# A helical minibinder for an actinomycete 3-hydroxyisobutyryl-CoA hydrolase

Target, 3-hydroxyisobutyryl-CoA hydrolase from Actinomycetes: MRHRDGSAIQYLCTDYRGAMNQTEESLVIRVEGRLGRIMLNRPRQINALTLPMIDGIRAALAGWADDPAVDVVLIDGAGERGLCAGADIRALRQSILDGSDEAMTFLADEYVMNKALADYPKPIVADQRGITFGGGLGVSAHCSVRIVAEDSQLAMPETLIGLWPDVGILHLLGRSPGQLGVHAALIGARLDAGDAIRAGLADHFVPADARPALLDALRAGVVPEFAGPPPAGALQQASWIDECYAFATAEEILSALLAHPDPAAQAAGQALAGMAPLSVKVTLRAVRAAASMTLAQVLAQDLRFAAHFMARPDLPEGIPAQVVDKDRNPRWQPARLADVSDADVDAFFTG

Starting binder, 87 residues: SKEEKANKKFQKIIEKHEKKMKELQERYRKLAKSDDDDNDDELDELMLEMIDNHNEMMAELKKVGEDNPASYLAVAILVQQQFYGLL

Folding the sequences together gives this model.
């Protein structure tokens, strides 16, 4: 599978309503021995989350919490492309354009599900294989046993479309070592298996050929011991991350990245310059504040941010640019980092 | 306020379902203590009733919360934690 994406975002805007026969069992819930298995089953859409899937996950978790037949839970995804590419951002955009509250209801339900995973009284193994983006991290990174493989790509790409990294993920990224979490939050950096473990989004590397044995152990009610060091991540020696992202303001970070001699830092600066400026400044303050917040507080903040962003033009502007025509440059409002006032940002943190 | 009115509705929903949950839990405890192995089907049925009661409560909270999603999120998280604490 070639990586051409942005494609997680573009894929999510596929006509979901017309795909009913292709997603007739979009969520497969079953008990396999001692294992409660939740398999995301929309492989053609990279298992993008829908409201029925969120409801089904919550219902399965409630049913198994006190079920003596279920010792462990597994969340995994069908198909070869990955666990989950996130949620359907076209429905979110349409709710904004219509002035409806459907998107806010969807997000509130998603955040309840994110917290349920974190609070669950039994082990949940989350198989963060392949593409695991956005809401895909929401359904996995809060689980108690988080595994990654050779093909894992974990990212929160939300600033590219005029949003912020939601689903409580800033609770984890705000605690990442050095500036890795800030880098991931501001530009949606894709993290491989080693970087995902180092960032605190995953616990263990489990190679693809070990999956059958893992599944057998889970069916026996056993979470096996995971041995060996995590693999080295591609960003392990990227000293420019700590150097550039430590500055106090988004403008200073951008200038430092663009001026850095490492071409990778310059590429990160170009990416940051393309993100929605308000999203960048809100995200920077939020990820830095998240280290001292509980997950419940971060989720409540996420819902407040959702209300603010839905009242502004950047989300409808960003979605067409990334989903329909990637060559189109979004017209952000404000258009530049310097045009985002402290009062604009403060509004997201008051009230 | 609108938020205060929603919170009163949430409280009424929670009180109703907590009362039913306490009744179901007491019936479960009595049957489990009776040492009558013939009760296994009834115990399973009571467990399903407790799960259904929880899910009904969450659905009712969600309905009220359509106009107040921030209040719904806060309440739903607390109710969900309490349900897991019954384990």
């Amino acid at each position: 599978m070639r990586h051409r994406d942005g494609s997680a975002i573009q894929y999510l805007c596929t006509d979901y309503r017309g795909a009913m026969n292709q997603t007739e069992e979009s969520l497969v819930i079953r008990v396999e021995g001692r294992l409660g298995r939740i398999m995301l089953n929309r492989p053609r859409q990279i298992n993008a989350l829908t409201l029925p899937m969120i409801d089904g996950i919550r219902a399965a978790l409630a049913g198994w919490a006190d079920d003596p037949a279920v010792d462990v839970v597994l969340i995994d995804g069908a198909g070869e492309r990955g666990l989950c590419a996130g949620a359907d951002i076209r429905a979110l955009r349409q709710s904004i354009l219509d002035g409806s509250d459907e998107a806010m209801t969807f997000l509130a339900d998603e955040y309840v599900m994110n917290k349920a995973l974190a609070d669950y009284p039994k082990p949940i193994v989350a198989d963060q294989r392949g593409i695991t983006f956005g809401g895909g991290l929401g359904v996995s990174a809060h689980c108690s046993v988080r595994i990654v493989a050779e093909d894992s790509q974990l990212a929160m790409p939300e600033t590219l479309i005029g949003l912020w990294p939601d689903v409580g993920i800033l609770h984890l990224l705000g605690r990442s070592p050095g500036q890795l979490g800030v880098h991931a939050a501001l530009i949606g950096a894709r993290l491989d298996a080693g970087d995902a473990i180092r960032a605190g989004l995953a616990d263990h590397f489990v190679p693809a050929d070990a999956r059958p044995a893992l599944l057998d152990a889970l069916r026996a009610g056993v979470v096996p011991e995971f041995a060996g060091p995590p693999p080295a991540g591609a960003l392990q020696q990227a000293s420019w991350i700590d150097e550039c992202y430590a500055f106090a303001t988004a403008e200073e970070i951008l200038s430092a990245l663009l001026a850095h001699p490492d071409p990778a830092a310059q590429a990160a600066g170009q990416a940051l310059a393309g993100m929605a400026p308000l999203s960048v400044k809100v995200t920077l303050r939020a990820v830095r504040a998240a280290a001292s917040m509980t997950l419940a507080q971060v989720l409540a903040q996420d819902l407040r941010f959702a209300a603010h962003f839905m009242a502004r033009p950047d989300l409808p502007e960003g979605i067409p640019a990334q989903v329909v025509d990637k060559d189109r440059n979004p017209r952000w409002q404000p258009a530049r980092l310097a045009d985002v006032s402290d009062a604009d940002v403060d509004a997201f943190f008051t009230g | 306020s609108k938020e205060e009115k929603a919170n009163k509705k949430f409280q009424k929903i929670i009180e109703k379902h907590e009362k039913k949950m306490k009744e179901l839990q007491e019936r479960y405890r009595k049957l489990a203590k009776s040492d009558d192995d013939d009760n296994d089907d009834e115990l399973d049925e009571l467990m399903l009733e407790m799960i259904d009661n929880h899910n009904e409560m969450m659905a009712e909270l969600k309905k009220v919360g359509e106009d107040n999603p921030a209040s719904y999120l806060a309440v739903a998280i607390l109710v969900q934690q309490q349900f897991y604490g019954l384990l």

The site was largely helical. The target offered an alanine-rich stretch from R58 to D66, a mixed polar and nonpolar face from D101 to P121, and the leucines L299 and L303. The binder met it with its second and third helices. All structures and binding effects described here were computed, and none is an experimental finding.

## Round 1: M47K and N55M

The swaps M47K and N55M gave a predicted gain in binding. Binder M47 had rested against target D66, and lysine turned that contact into a salt bridge. Binder N55 had only grazed target A62, whereas methionine lay against target A59. Either better match, of charge or of nonpolar surface, may have helped. The variant became the current lead.

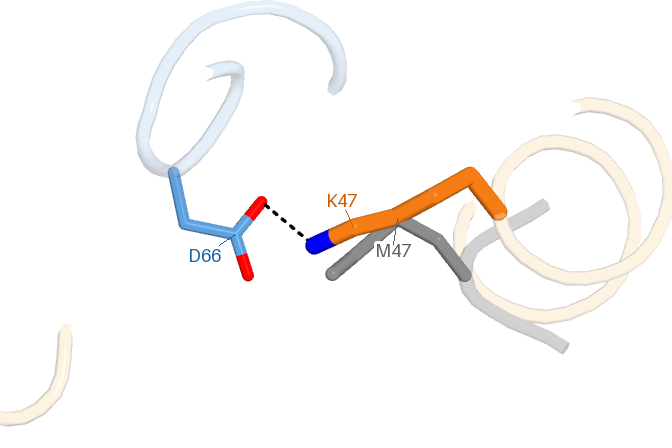
M47K beside target D66, with the old side chain in gray, the new in orange and target residues in blue. Here and below, any dashes link polar atoms that lie close in one sampled model; some don't hold up in repeat predictions, and the text doesn't count them.

## Round 2: K62R and L73I

Together, K62R and L73I brought a large predicted loss, and the lead stood. Binder K62 had formed a salt bridge with target D109, while L73 had nestled among target Y111, V112 and L303. The variant could not be placed reliably, so neither swap could be singled out.

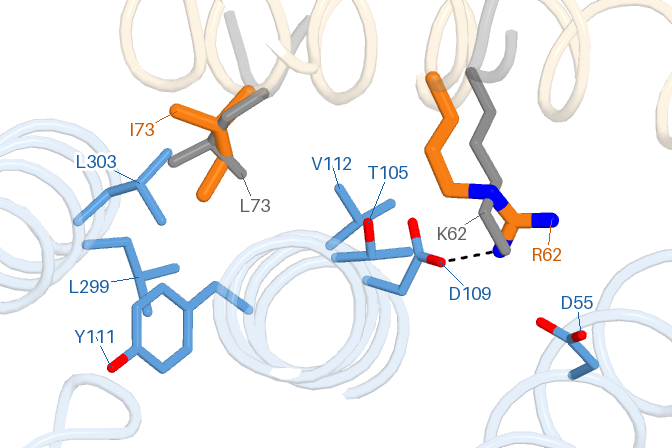
K62R and L73I with target D109, Y111, V112 and L303.

## Round 3: L48Y and L86A

L48Y with L86A was predicted to impair binding severely and was dropped. Binder L48 had touched target A8 and Y11, but the bulkier tyrosine found no lasting partner. Alanine at binder position 86 still reached target D119, although binder Q81 lost its hydrogen bond to that residue. Either lost interaction could have mattered.

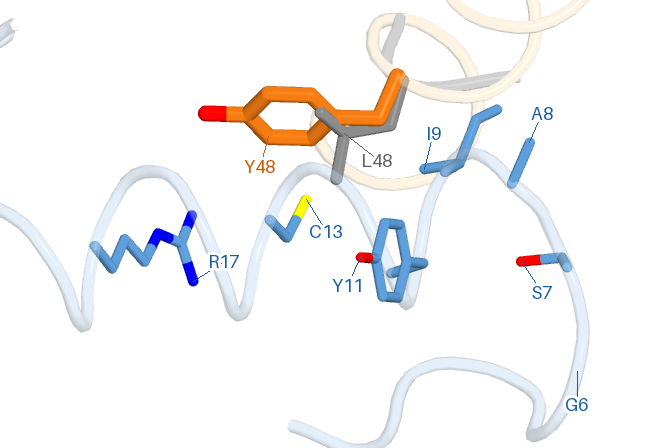
L48Y near target A8 and Y11.

## Round 4: I51V and D67N

The pair I51V and D67N was predicted to be advantageous. In helix 2, binder I51 had contacted target G63, and the smaller valine met both A62 and G63. Binder D67 had sat close to the like-charged target D101, which neutral asparagine merely brushed. A closer fit or relief of repulsion could explain the gain. Both swaps entered the lead.

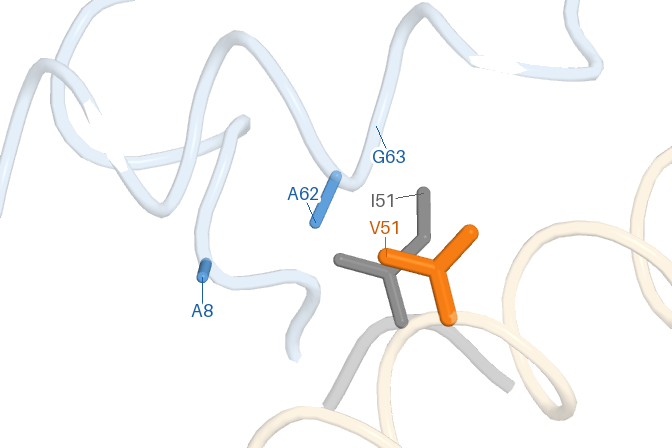
I51V against target A62 and G63.

## Round 5: H54F and L73I

Combining H54F with L73I was predicted to be very damaging, and the lead was unchanged. At binder position 54, phenylalanine pressed on target A62, which histidine had hardly reached. Isoleucine at 73 kept target Y111 and L303 but lost V112 and L299, and the binder shifted. With L73I common to two large losses, this patch probably preferred leucine to a side chain branching nearer the backbone, though the swap was never tried alone.

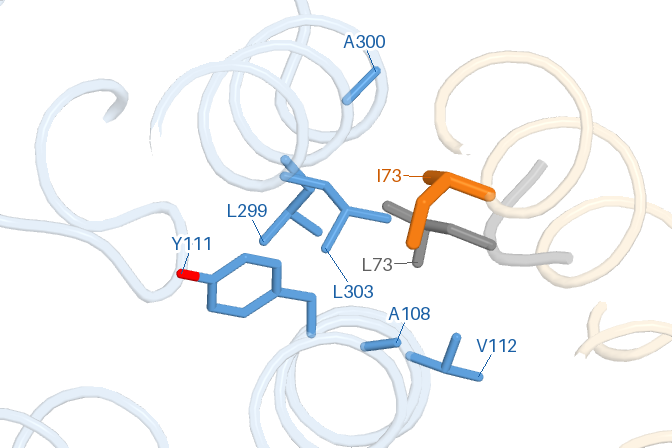
L73I among target Y111, V112, L299 and L303.

## Round 6: M58S and K62R

M58S and K62R produced a predicted loss and were not kept. Binder M58 had skimmed target R58 and V112, and serine instead hydrogen-bonded to that arginine. Binder R62 preserved the salt bridge to target D109 and added one to D55, but also approached the positive target R58. That repulsion, or the missing bulk of methionine, may have outweighed the new polar bonds.

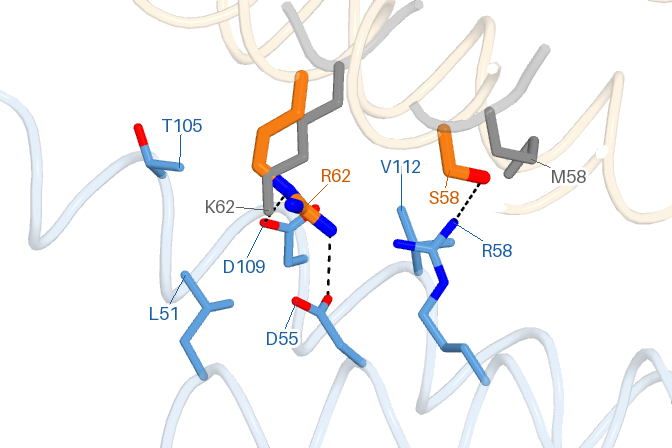
M58S and K62R with target D55, R58 and D109.

## Round 7: A70E and Y84F

A large predicted loss followed A70E and Y84F, leaving the lead in place. Binder A70 had lain at the edge of target L303, and glutamate formed a salt bridge with R304. Binder F84 kept the tyrosine's nonpolar neighbours but lost target D119. The binder also moved, separating its Y72 from target V112. The new salt bridge may have come at the expense of the wider fit.

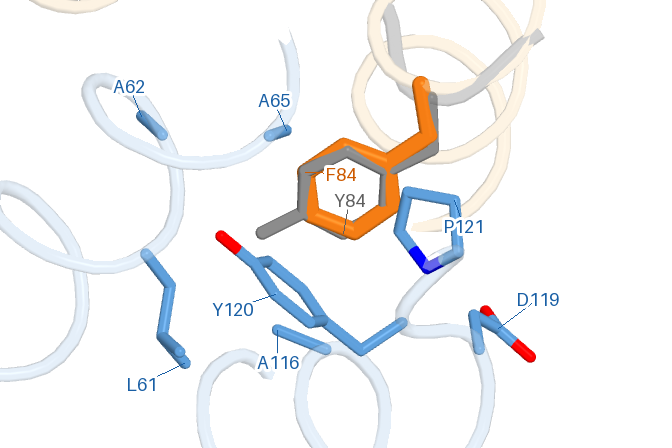
Y84F among target A65, A116, D119, Y120 and P121.

## Round 8: D40E and I77F

D40E plus I77F was predicted to impair binding greatly and was set aside. Binder D40 had made no persistent contact, whereas I77, in helix 3, had leaned on target K115. No dependable placement emerged for the variant. Crowding by the aromatic ring at 77 was a plausible cause.

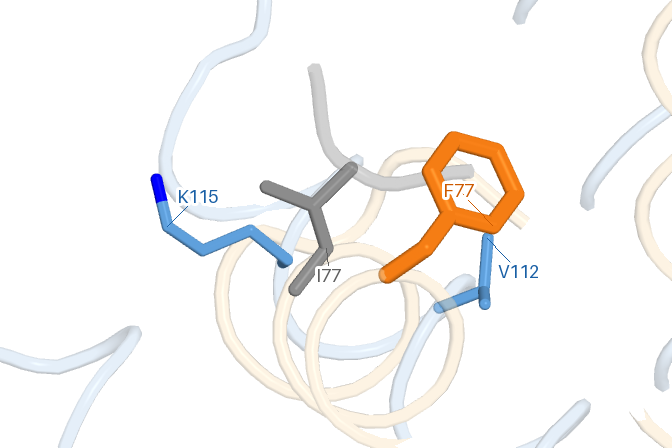
I77F near target V112 and K115, with the variant laid onto the earlier design's pose.

## Round 9: F83L and Y84D

The swaps F83L and Y84D caused a large predicted loss and were discarded. Binder F83 had covered target A62, and Y84 had lain among target A65, A116, D119, Y120 and P121. The variant's position was uncertain. Removing both rings and putting a negative charge near target D119 probably suited this mostly nonpolar patch poorly.

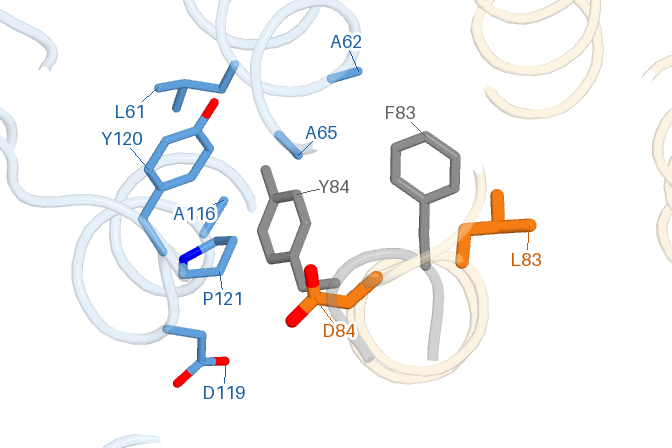
F83L and Y84D with target A62, A65, A116, D119 and Y120.

## Round 10: M55W and A70V

M55W with A70V was predicted to be highly damaging, so the lead remained. Binder M55 had lain over target A59 and A62, while A70 had scarcely met target L303. Both replacements added bulk, which might have obstructed the close approach of the helices, but no trustworthy arrangement was found to show this.

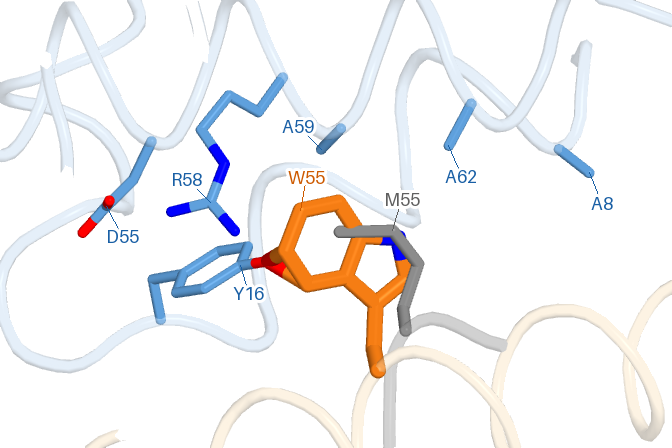
M55W near target R58, A59 and A62.

## Round 11: D52E and L73K

For D52E and L73K, the predicted loss was again large, and neither was retained. Binder D52 had had no regular partner, but L73 had occupied the patch of target Y111, V112, L299 and L303. The variant found no convincing placement. Burying lysine's charge among those nonpolar side chains was the likelier cause.

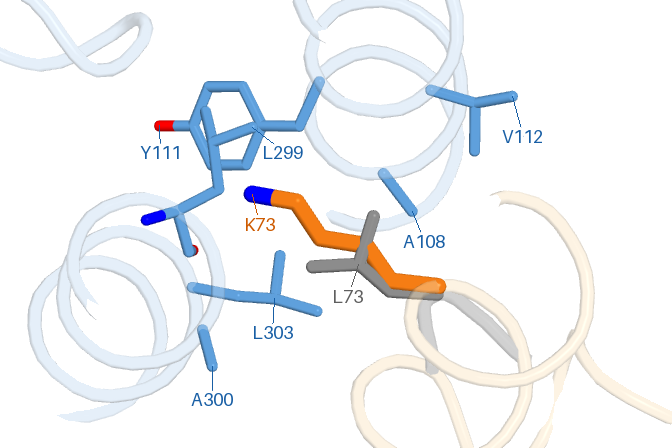
L73K among target Y111, V112, L299 and L303, with the variant laid onto the earlier design's pose.

## Round 12: E45D and K62E

E45D and K62E were predicted to weaken binding sharply and were rejected. Binder E45 had not engaged the target consistently, while K62 had paired with target D109. The variant could not be positioned with confidence, but reversing the charge at 62 would be expected to replace attraction with repulsion.

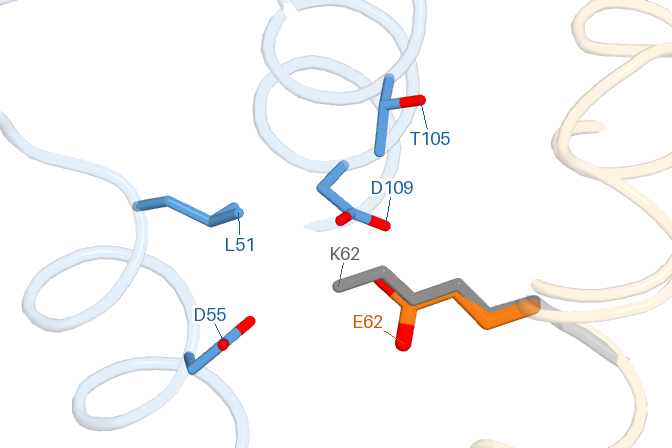
K62E near target D55 and D109, with the variant laid onto the earlier design's pose.

## Round 13: P69R and Y84I

P69R with Y84I was predicted to be tolerated, with no clear change, and the lead stayed. The binder, however, adopted a different pose. Its P69 had brushed target M104, A108 and L303, whereas arginine had no stable partner. Binder I84 left the tyrosine's patch for target P157 and L160. The result therefore did not show that either swap suited the original site.

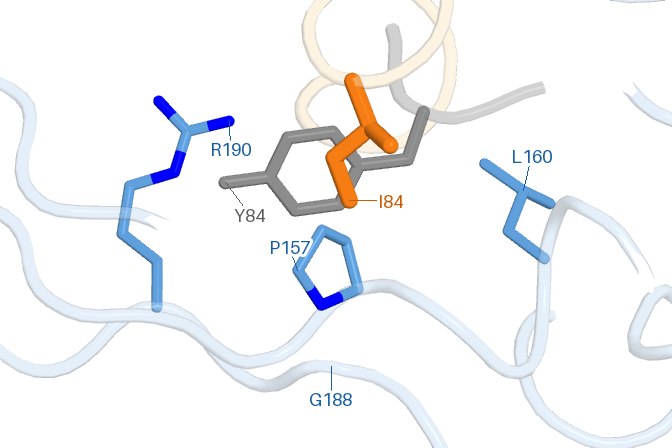
Y84I near target P157 and L160, with the old binder laid onto the new pose.

## Round 14: K62R and Q80E

Predicted binding was essentially unchanged by K62R and Q80E, which were not adopted. Binder R62 maintained the salt bridge to target D109. Binder Q80 had hydrogen-bonded to the backbone of target V112 and touched A116, but glutamate, lacking the amide donor, only rested against V112. Binder Y84 also lost contact with target D119. These losses were either minor or offset by the arginine.

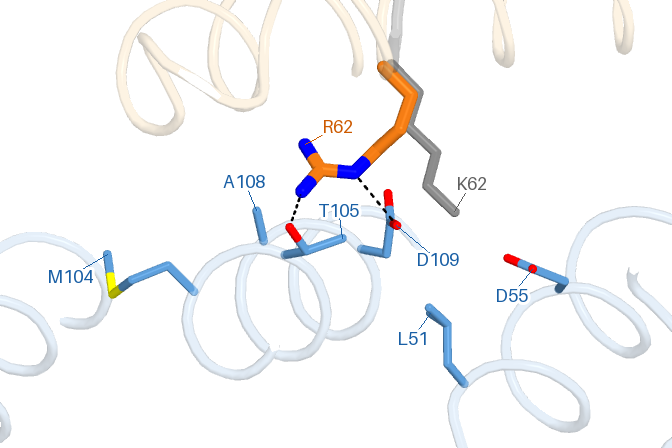
K62R near target T105 and D109.

## Round 15: I77Y and Q81A

I77Y and Q81A led to a large predicted loss and went no further. Binder I77 had contacted target K115, and Q81 had hydrogen-bonded to target D119, a bond alanine's side chain cannot make. Although the variant's placement was unresolved, the result echoed both the ring at 77 in round 8 and the broken hydrogen bond in round 3.

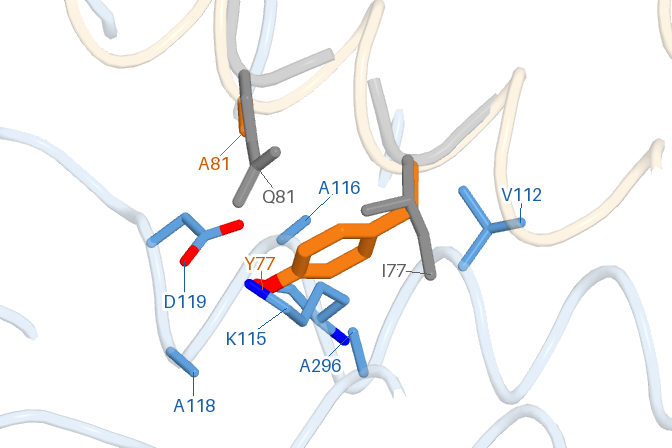
I77Y and Q81A near target K115 and D119, with the variant laid onto the earlier design's pose.

## Round 16: H54L and A76R

H54L with A76R was predicted to be about neutral and did not displace the lead. Leucine at binder position 54 gave up histidine's faint contact with target A62. Binder A76 had sat against target V112, whereas arginine, in a different pose, hydrogen-bonded to the backbone of target R190 despite their like charges. The original interface may have lacked room for so long a side chain.

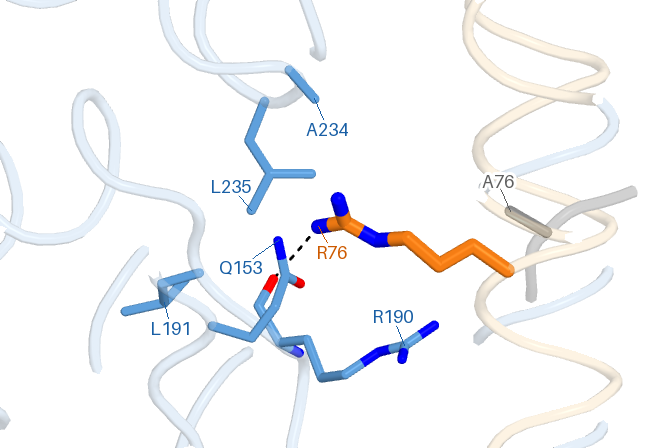
A76R beside target R190, with the old binder laid onto the new pose.

## Round 17: K62R and Y84F

K62R together with Y84F was predicted to improve binding, and the variant became the lead. Binder R62 held the salt bridge to target D109 and also reached T105. Binder F84 kept all the tyrosine's neighbours, including target D119, suggesting that the hydroxyl was dispensable. Both swaps had appeared in large losses, which now pointed more toward their partners, L73I and A70E. Neither could be credited alone for this gain.

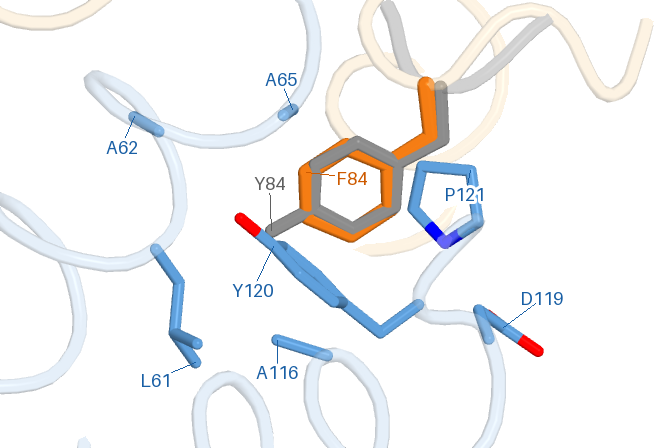
Y84F among target A65, A116, D119, Y120 and P121.

## The best design and what the target wants

The best design carried M47K, I51V, N55M, K62R, D67N and Y84F, and was predicted to bind far better than the start, through a confidently modelled interface. The K47 salt bridge from round 1 was not among its final contacts.

Final binder: SKEEKANKKFQKIIEKHEKKMKELQERYRKLAKSDDDDNDDELDELKLEMVDNHMEMMAELRKVGENNPASYLAVAILVQQQFFGLL

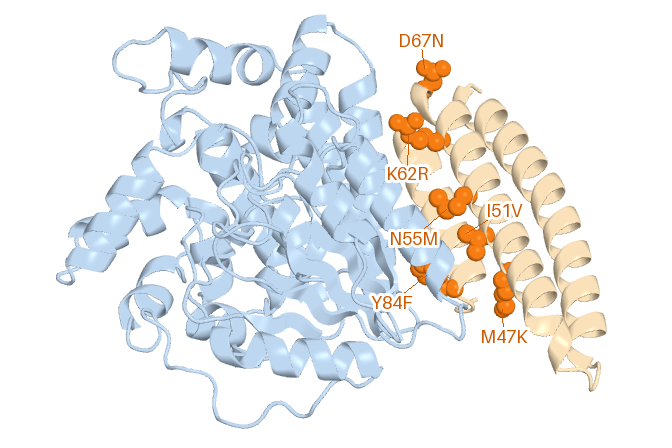
The final complex, with the target in pale blue, the binder in pale orange and the side chains that differ from the start as orange spheres.

On binder helix 3, the predictions favored leucine at 73 for the target's nonpolar patch of Y111, V112, L299 and L303, a small residue at 76 against target V112, and isoleucine at 77 against target K115. Aromatic rings at 83 and 84 covered target A62 and the patch around Y120. The polar anchors were binder Y72, never varied, bonding to target R58 and D109, and binder Q81, bonding to target D119. The backbone bond made by binder Q80 appeared less critical.

On helix 2, the predictions favored a positive charge at 62 facing target D109, modest nonpolar side chains at 51 and 55 over the target's alanines, and a neutral residue at 67 near target D101.

Since swaps always came in pairs, the cautions remained inferences. The predictions argued against isoleucine or lysine at binder position 73, rings at 48, 55 or 77, acids at 62, 70 or 84, and added salt bridges that came with a disturbed nonpolar fit.